Q: How does a binder grip a surface where aromatic rings and leucines lie among charged side chains? It has to cover the oily parts without stranding the charges. That is the problem at this site on a DUF1292 domain-containing protein from Enterococcus cecorum.

The target: MMKMIEVFIKLVNDEIKDQTILKIYDHTGDLYRYTFDGKYKAFYDESDEELGGDFEISNKFLNYEAELIEPIPKEYQLRLYEEDDLSYVVRSSYNSDFNYDLGSKMELCEFTTKFTQEEIDNDGFLKFVEKHGIKEEVEENETD

The starting nanobody: EVQLVESGGGLVQAGGSLRLSCVASGIKLPGGALAWYRQPPGNERDWVATIWREHSDEADSVKGRFTVSRDNAKNTLYLQMNSLEPEDTATYYCWDPRNNIWGQGTLVTVSS

A: The nanobody meets it with its CDR loops and some framework aromatics. Every structure and effect here comes from computational prediction, with nothing measured in a lab. Residues are numbered sequentially along each chain, not by an antibody scheme.

Q: Suppose Ala33→Gln is present in CDR1. Does the nanobody become a poorer binder?

A: Yes, it is predicted to be poorer. The binder's Ala33 rests against target Leu80, and its backbone hydrogen-bonds to target Tyr81. The mutant cannot be placed reliably, so it is only an inference that glutamine is too long or too polar here. Alanine stays.

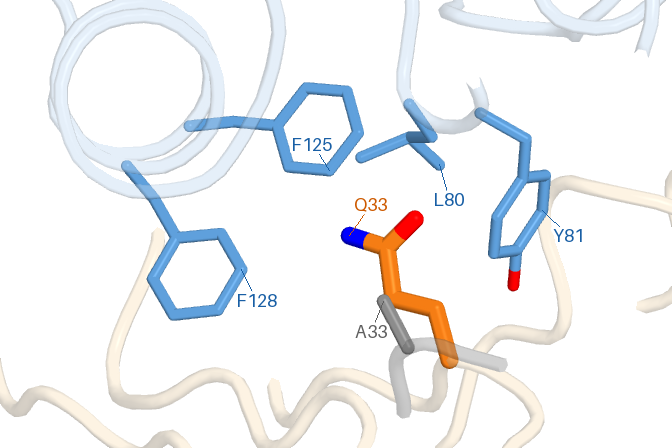
Ala33→Gln, with the old side chain gray, the new one orange, and target Leu80, Tyr81, Phe125 and Phe128 blue. These views use one predicted model apiece and draw its polar contacts as dashes; the text follows the consensus of the predictions, so the two can differ.

Q: Does His55→Met, in CDR2, favour binding or disfavour it?

A: The prediction is that it disfavours binding, so histidine remains. It lies against target His132 and hydrogen-bonds to it. The mutant's binding geometry is uncertain, but a long, nonpolar side chain may suit this spot poorly.

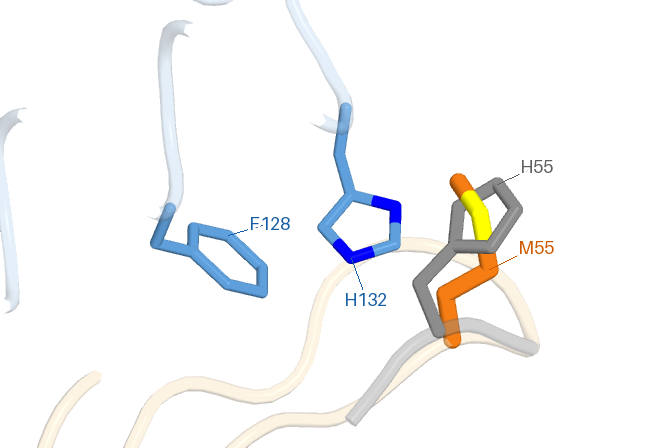
His55→Met beside target Phe128 and His132.

Q: Should Pro97→Val, in CDR3, go into the affinity-maturation round?

A: Yes, it is expected to boost binding, and it enters the working design. Proline and valine both sit against target Leu102 and Phe125, so the contacts alone don't explain the gain. Perhaps branched valine fits that oily patch better, or releases the loop from proline's backbone constraint.

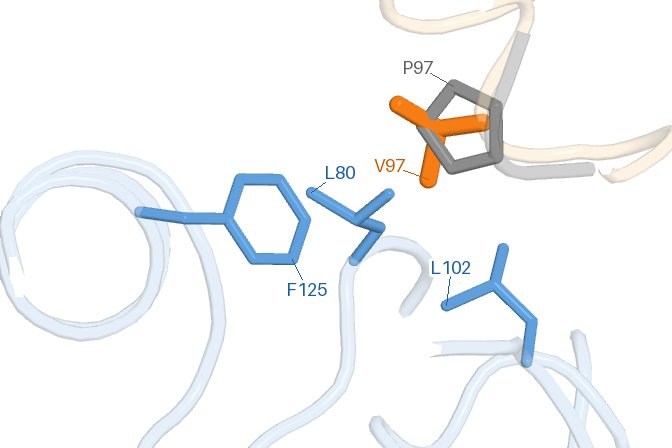
Pro97→Val with target Leu80, Leu102 and Phe125.

Q: Can I order Trp52→Met, in CDR2, without worrying about losing binding?

A: Yes, predicted binding improves, and Met52 joins Val97 in the working design. Like tryptophan, methionine touches target Leu80, Tyr81, Phe128 and His132. Its flexible chain may settle among those rings more easily than a rigid indole. The gain comes even though binder His55 loses its hydrogen bond to target His132.

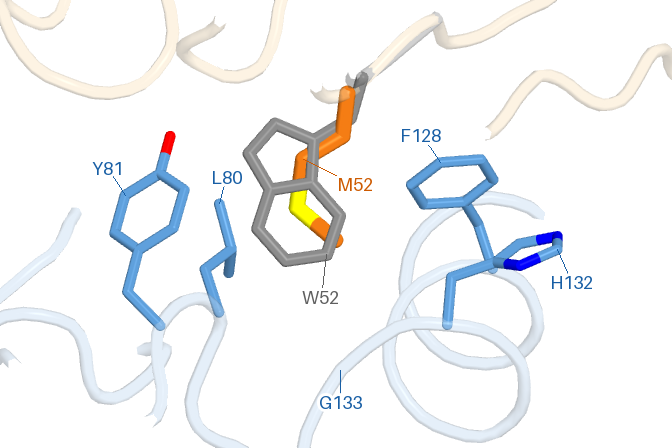
Trp52→Met among target Leu80, Tyr81, Phe128, His132 and Gly133.

Q: Does Ser56→Ala give better affinity than the working design has?

A: No, computed affinity is about equal, and serine stays. This CDR2 residue only grazes target Phe128 and His132, and alanine grazes just Phe128. Binder His55 regains its hydrogen bond to target His132, with no evident benefit.

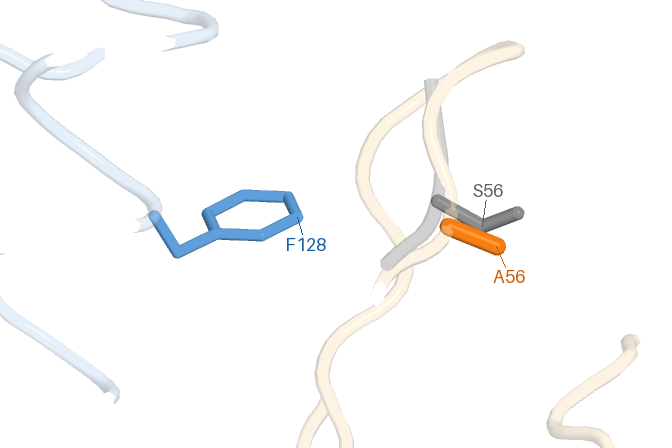
Ser56→Ala near target Phe128.

Q: Suppose CDR2 carries Arg53→Gln. Is that a poorer binder?

A: No, it is modelled as about as good as before. Arginine leans on target Tyr81 and forms a salt bridge with target Glu83, whereas glutamine finds no lasting contact. Those interactions apparently add little, though the working design keeps arginine.

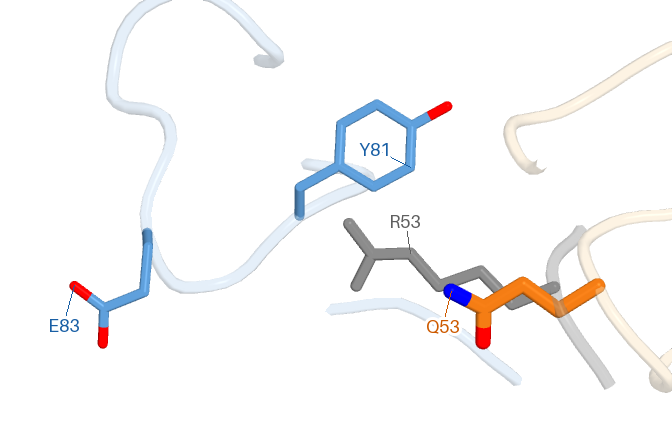
Arg53→Gln with target Tyr81 and Glu83.

Q: Is Thr50→Met, also in CDR2, favourable or unfavourable for binding?

A: Favourable, by prediction, and it is carried forward. Threonine contacts target Phe128, while methionine also reaches Phe125 on the same helix, and covering more of that aromatic face plausibly explains the gain. It comes despite binder Ala33 losing its backbone hydrogen bond to target Tyr81, and binder Lys63 coming near the similarly charged target Lys131.

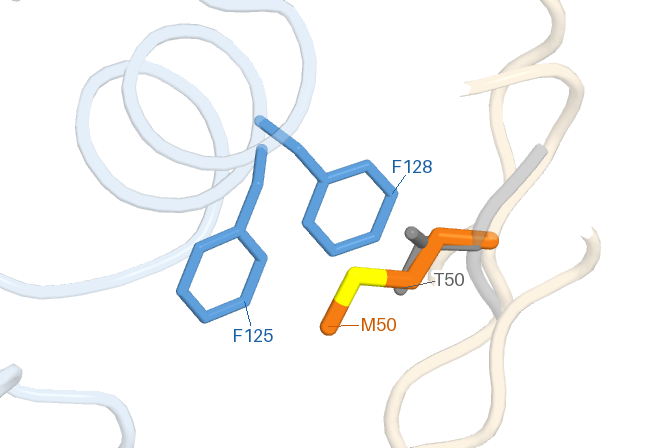
Thr50→Met with target Phe125 and Phe128.

Q: Does Asp57→Tyr belong in the maturation round?

A: No, it is predicted to undermine binding severely. This CDR2 aspartate touches target Phe128, forms a salt bridge with target Lys131 and hydrogen-bonds to target His132. No dependable arrangement emerges for the mutant. Tyrosine removes the charge and adds bulk, and either could be responsible. Aspartate stays.

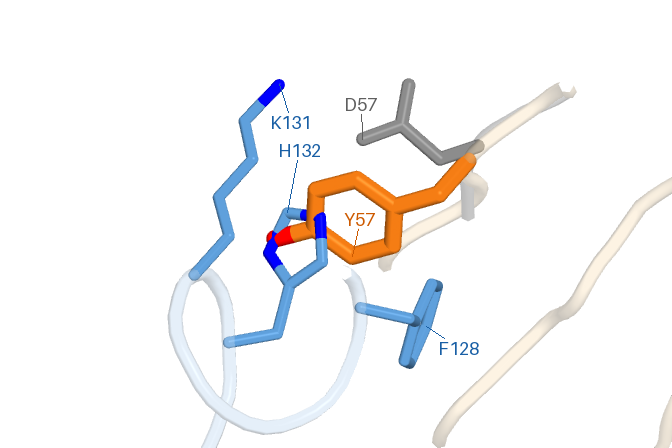
Asp57→Tyr laid onto the earlier design's pose, with target Phe128, Lys131 and His132.

Q: Is His55→Thr safe to order?

A: Yes, binding is expected to hold steady, though histidine is retained. In the working design it touches target His132 without a hydrogen bond, and threonine does the same. A compact polar residue may suit this position better than methionine, but that mutant has a different background, so the comparison is loose.

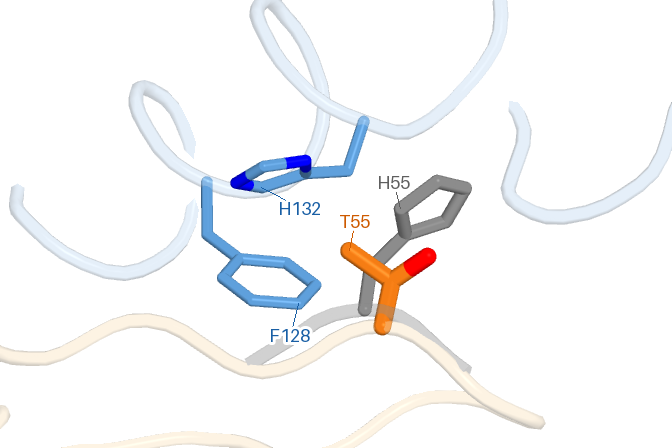
His55→Thr beside target Phe128 and His132.

Q: Does Arg53→Met improve on the working design's affinity?

A: No, predicted affinity is about the same, so it is left out. Methionine keeps the contact with target Tyr81 but gives up the salt bridge to target Glu83. Binder Lys63 also moves clear of target Lys131. As with glutamine, the bridge looks dispensable.

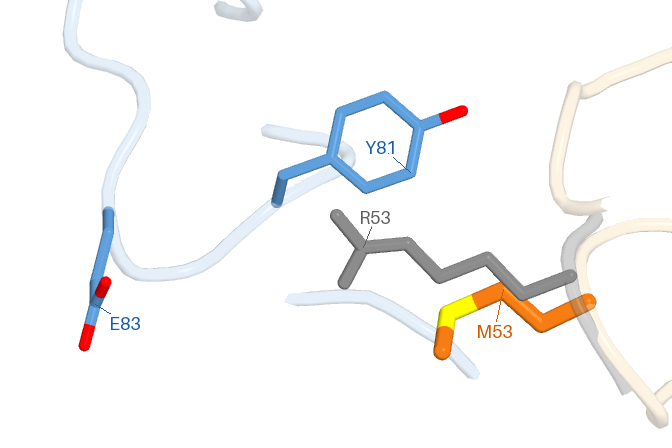
Arg53→Met with target Tyr81 and Glu83.

Q: Suppose Ser56→Ala is added now that the binder has Met50. Does binding suffer?

A: No, modelled binding is again much as before, and serine stays. Alanine skims target Phe128 and loses serine's faint touch on target His132, while binder His55 recovers its hydrogen bond to that histidine. The serine hydroxyl seems to contribute little in either background.

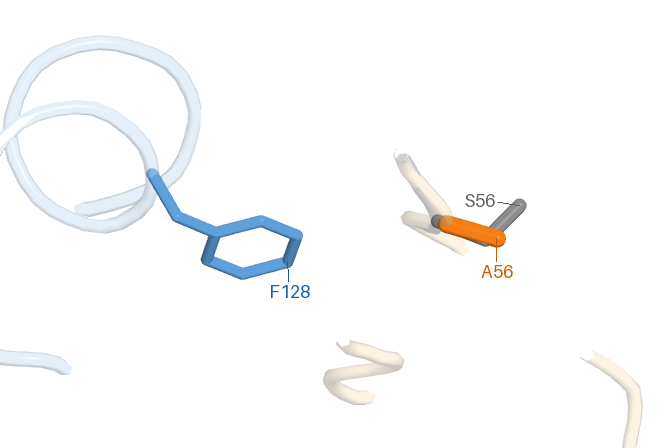
Ser56→Ala alongside target Phe128.

Q: Does Gly32→Leu, in CDR1, help binding or hinder it?

A: Neither, it seems from the prediction, and glycine is kept. Both residues only brush target Tyr81, so the added hydrocarbon finds little to cover. Binder His55 gains a hydrogen bond to target His132, and binder Asp60 a salt bridge to target Lys127, without a net advantage.

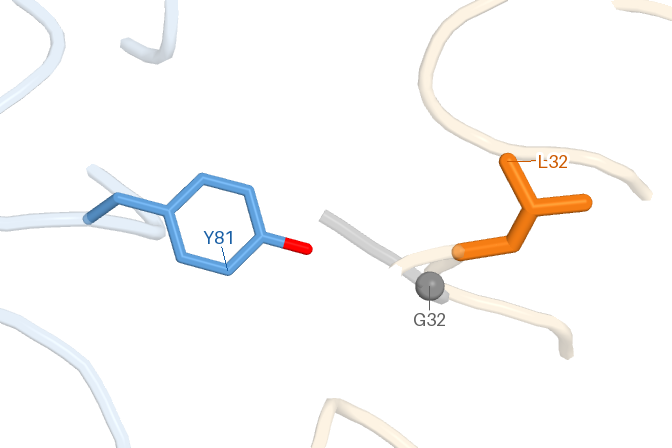
Gly32→Leu near target Tyr81.

Q: Should Arg98→Phe, in CDR3, go forward for maturation?

A: No, computed binding falls sharply. Arginine forms a salt bridge with target Asp84, hydrogen-bonds to the backbone of target Leu86 and touches target Leu102. Phenylalanine instead lies against target Tyr100, Asp101, Leu102 and Phe125, and the nanobody shifts.

Binder His55, Asp57 and Val97 pick up contacts, but the framework pays: binder Tyr37 leaves target Phe98, and binder Trp47 leaves target Phe125 and Phe128. Arginine's polar interactions probably help hold the nanobody in register, and it stays.

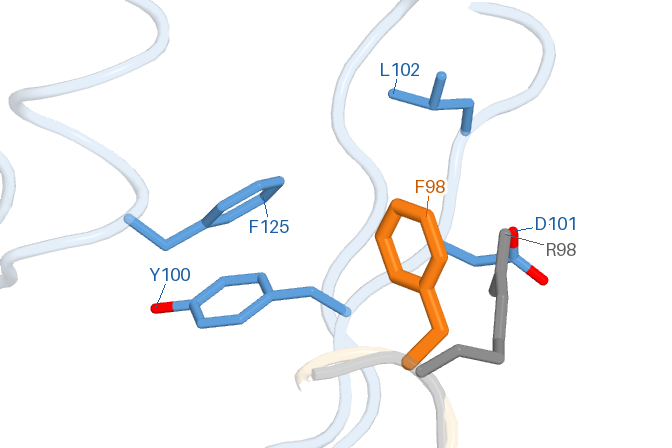
Arg98→Phe, with the old binder laid onto the new pose, among target Tyr100, Asp101, Leu102 and Phe125.

Q: Can I order Val97→Asn and count on keeping binding?

A: No, a large drop is predicted, so valine remains. It nestles against target Leu102 and Phe125, while the mutant has no trustworthy placement. Asparagine is of similar size, which points to polarity: unlike proline or valine, it would put an amide against an oily surface.

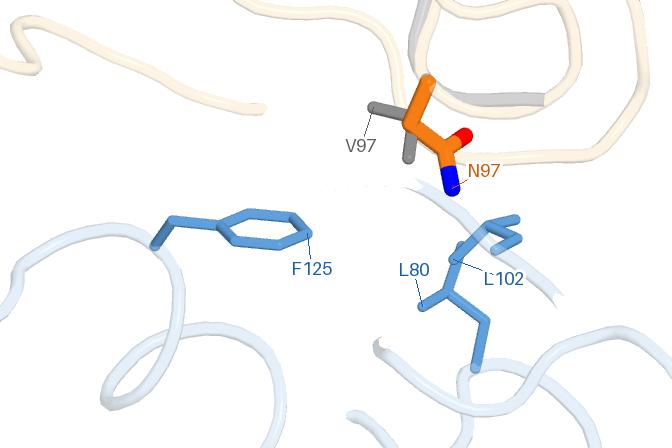
Val97→Asn laid onto the earlier design's pose, with target Leu80, Leu102 and Phe125.

Q: Does Arg53→Lys bring higher affinity than the working design?

A: No, expected affinity is about equal, and it is not adopted. Lysine still rests on target Tyr81 but, despite its charge, lacks the bridge to target Glu83. Binder Lys63 again draws away from target Lys131. Glutamine, methionine and lysine together suggest a tolerant position.

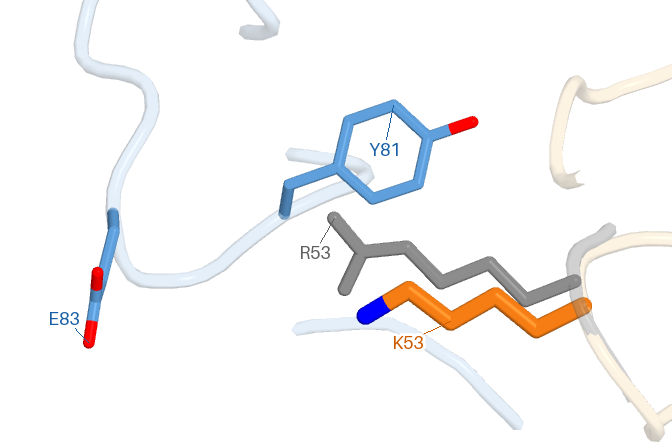
Arg53→Lys with target Tyr81 and Glu83.

Q: With Ser56→Ile, would the nanobody be a poorer binder?

A: No, it is predicted to do about as well, and serine is retained. Isoleucine, like serine, makes only glancing contact with target Phe128 and His132. Binder His55 regains its hydrogen bond and binder Lys63 leaves target Lys131, to no clear effect. The position is probably too peripheral for size to matter much.

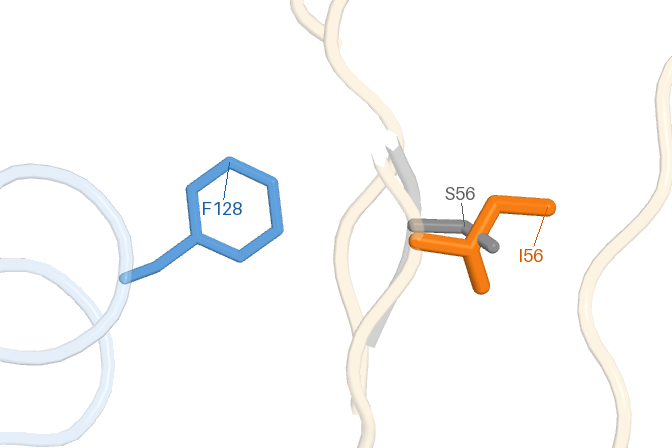
Ser56→Ile near target Phe128.

Q: Does Gly31→Asn, in CDR1, favour binding or disfavour it?

A: Apparently neither, as modelled, so glycine stays. Its backbone hydrogen-bonds to target Tyr81, whereas asparagine scarcely reaches that residue. The contacts don't show why losing the bond costs so little.

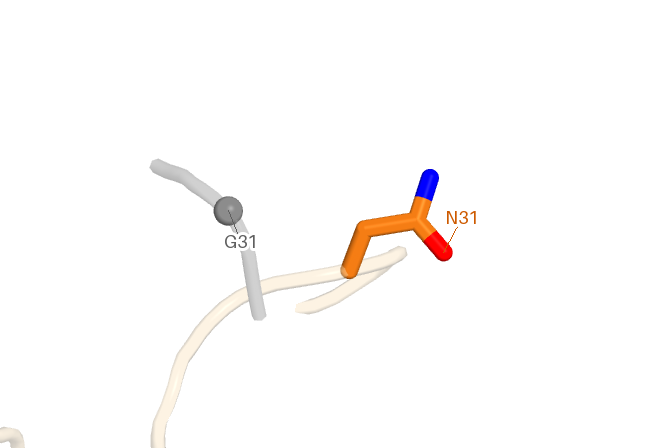
Gly31→Asn, with the old binder laid onto the new pose.

Q: Which variant ranks highest overall?

A: The one combining Thr50→Met, Trp52→Met and Pro97→Val. Its predicted binding is far better than the starting nanobody's, with moderate confidence in the modelled interface.

Its sequence: EVQLVESGGGLVQAGGSLRLSCVASGIKLPGGALAWYRQPPGNERDWVAMIMREHSDEADSVKGRFTVSRDNAKNTLYLQMNSLEPEDTATYYCWDVRNNIWGQGTLVTVSS

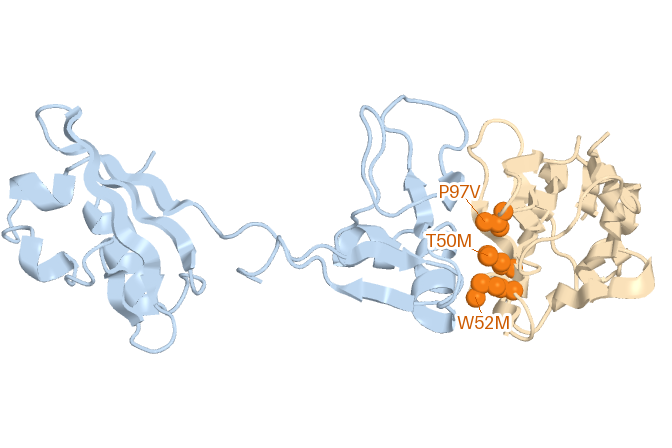
The whole final complex, with the target pale blue, the binder pale orange and the side chains that differ from the start as orange spheres.

Q: So what does this target want from a binder?

A: The predictions favour nonpolar side chains that fit its oily patches. Binder Met50 spans target Phe125 and Phe128, Met52 sits among target Leu80, Tyr81, Phe128 and His132, and Val97 covers target Leu102 and Phe125. Binder Tyr37, Trp47, Trp95 and Trp102 add aromatic packing, and binder Asn100 hydrogen-bonds to target Asp101, though no mutant tests these.

They also favour keeping particular charges: binder Asp57 facing target Lys131, and binder Arg98 facing target Asp84. Binder positions 31, 32, 53 and 56 tolerate the substitutions tried without benefiting, while 33 seems best kept small and 55 accepts histidine or threonine. The changes to avoid are glutamine at 33, methionine at 55 and, above all, a polar amide at 97 or an aromatic ring in place of the charge at 57 or 98.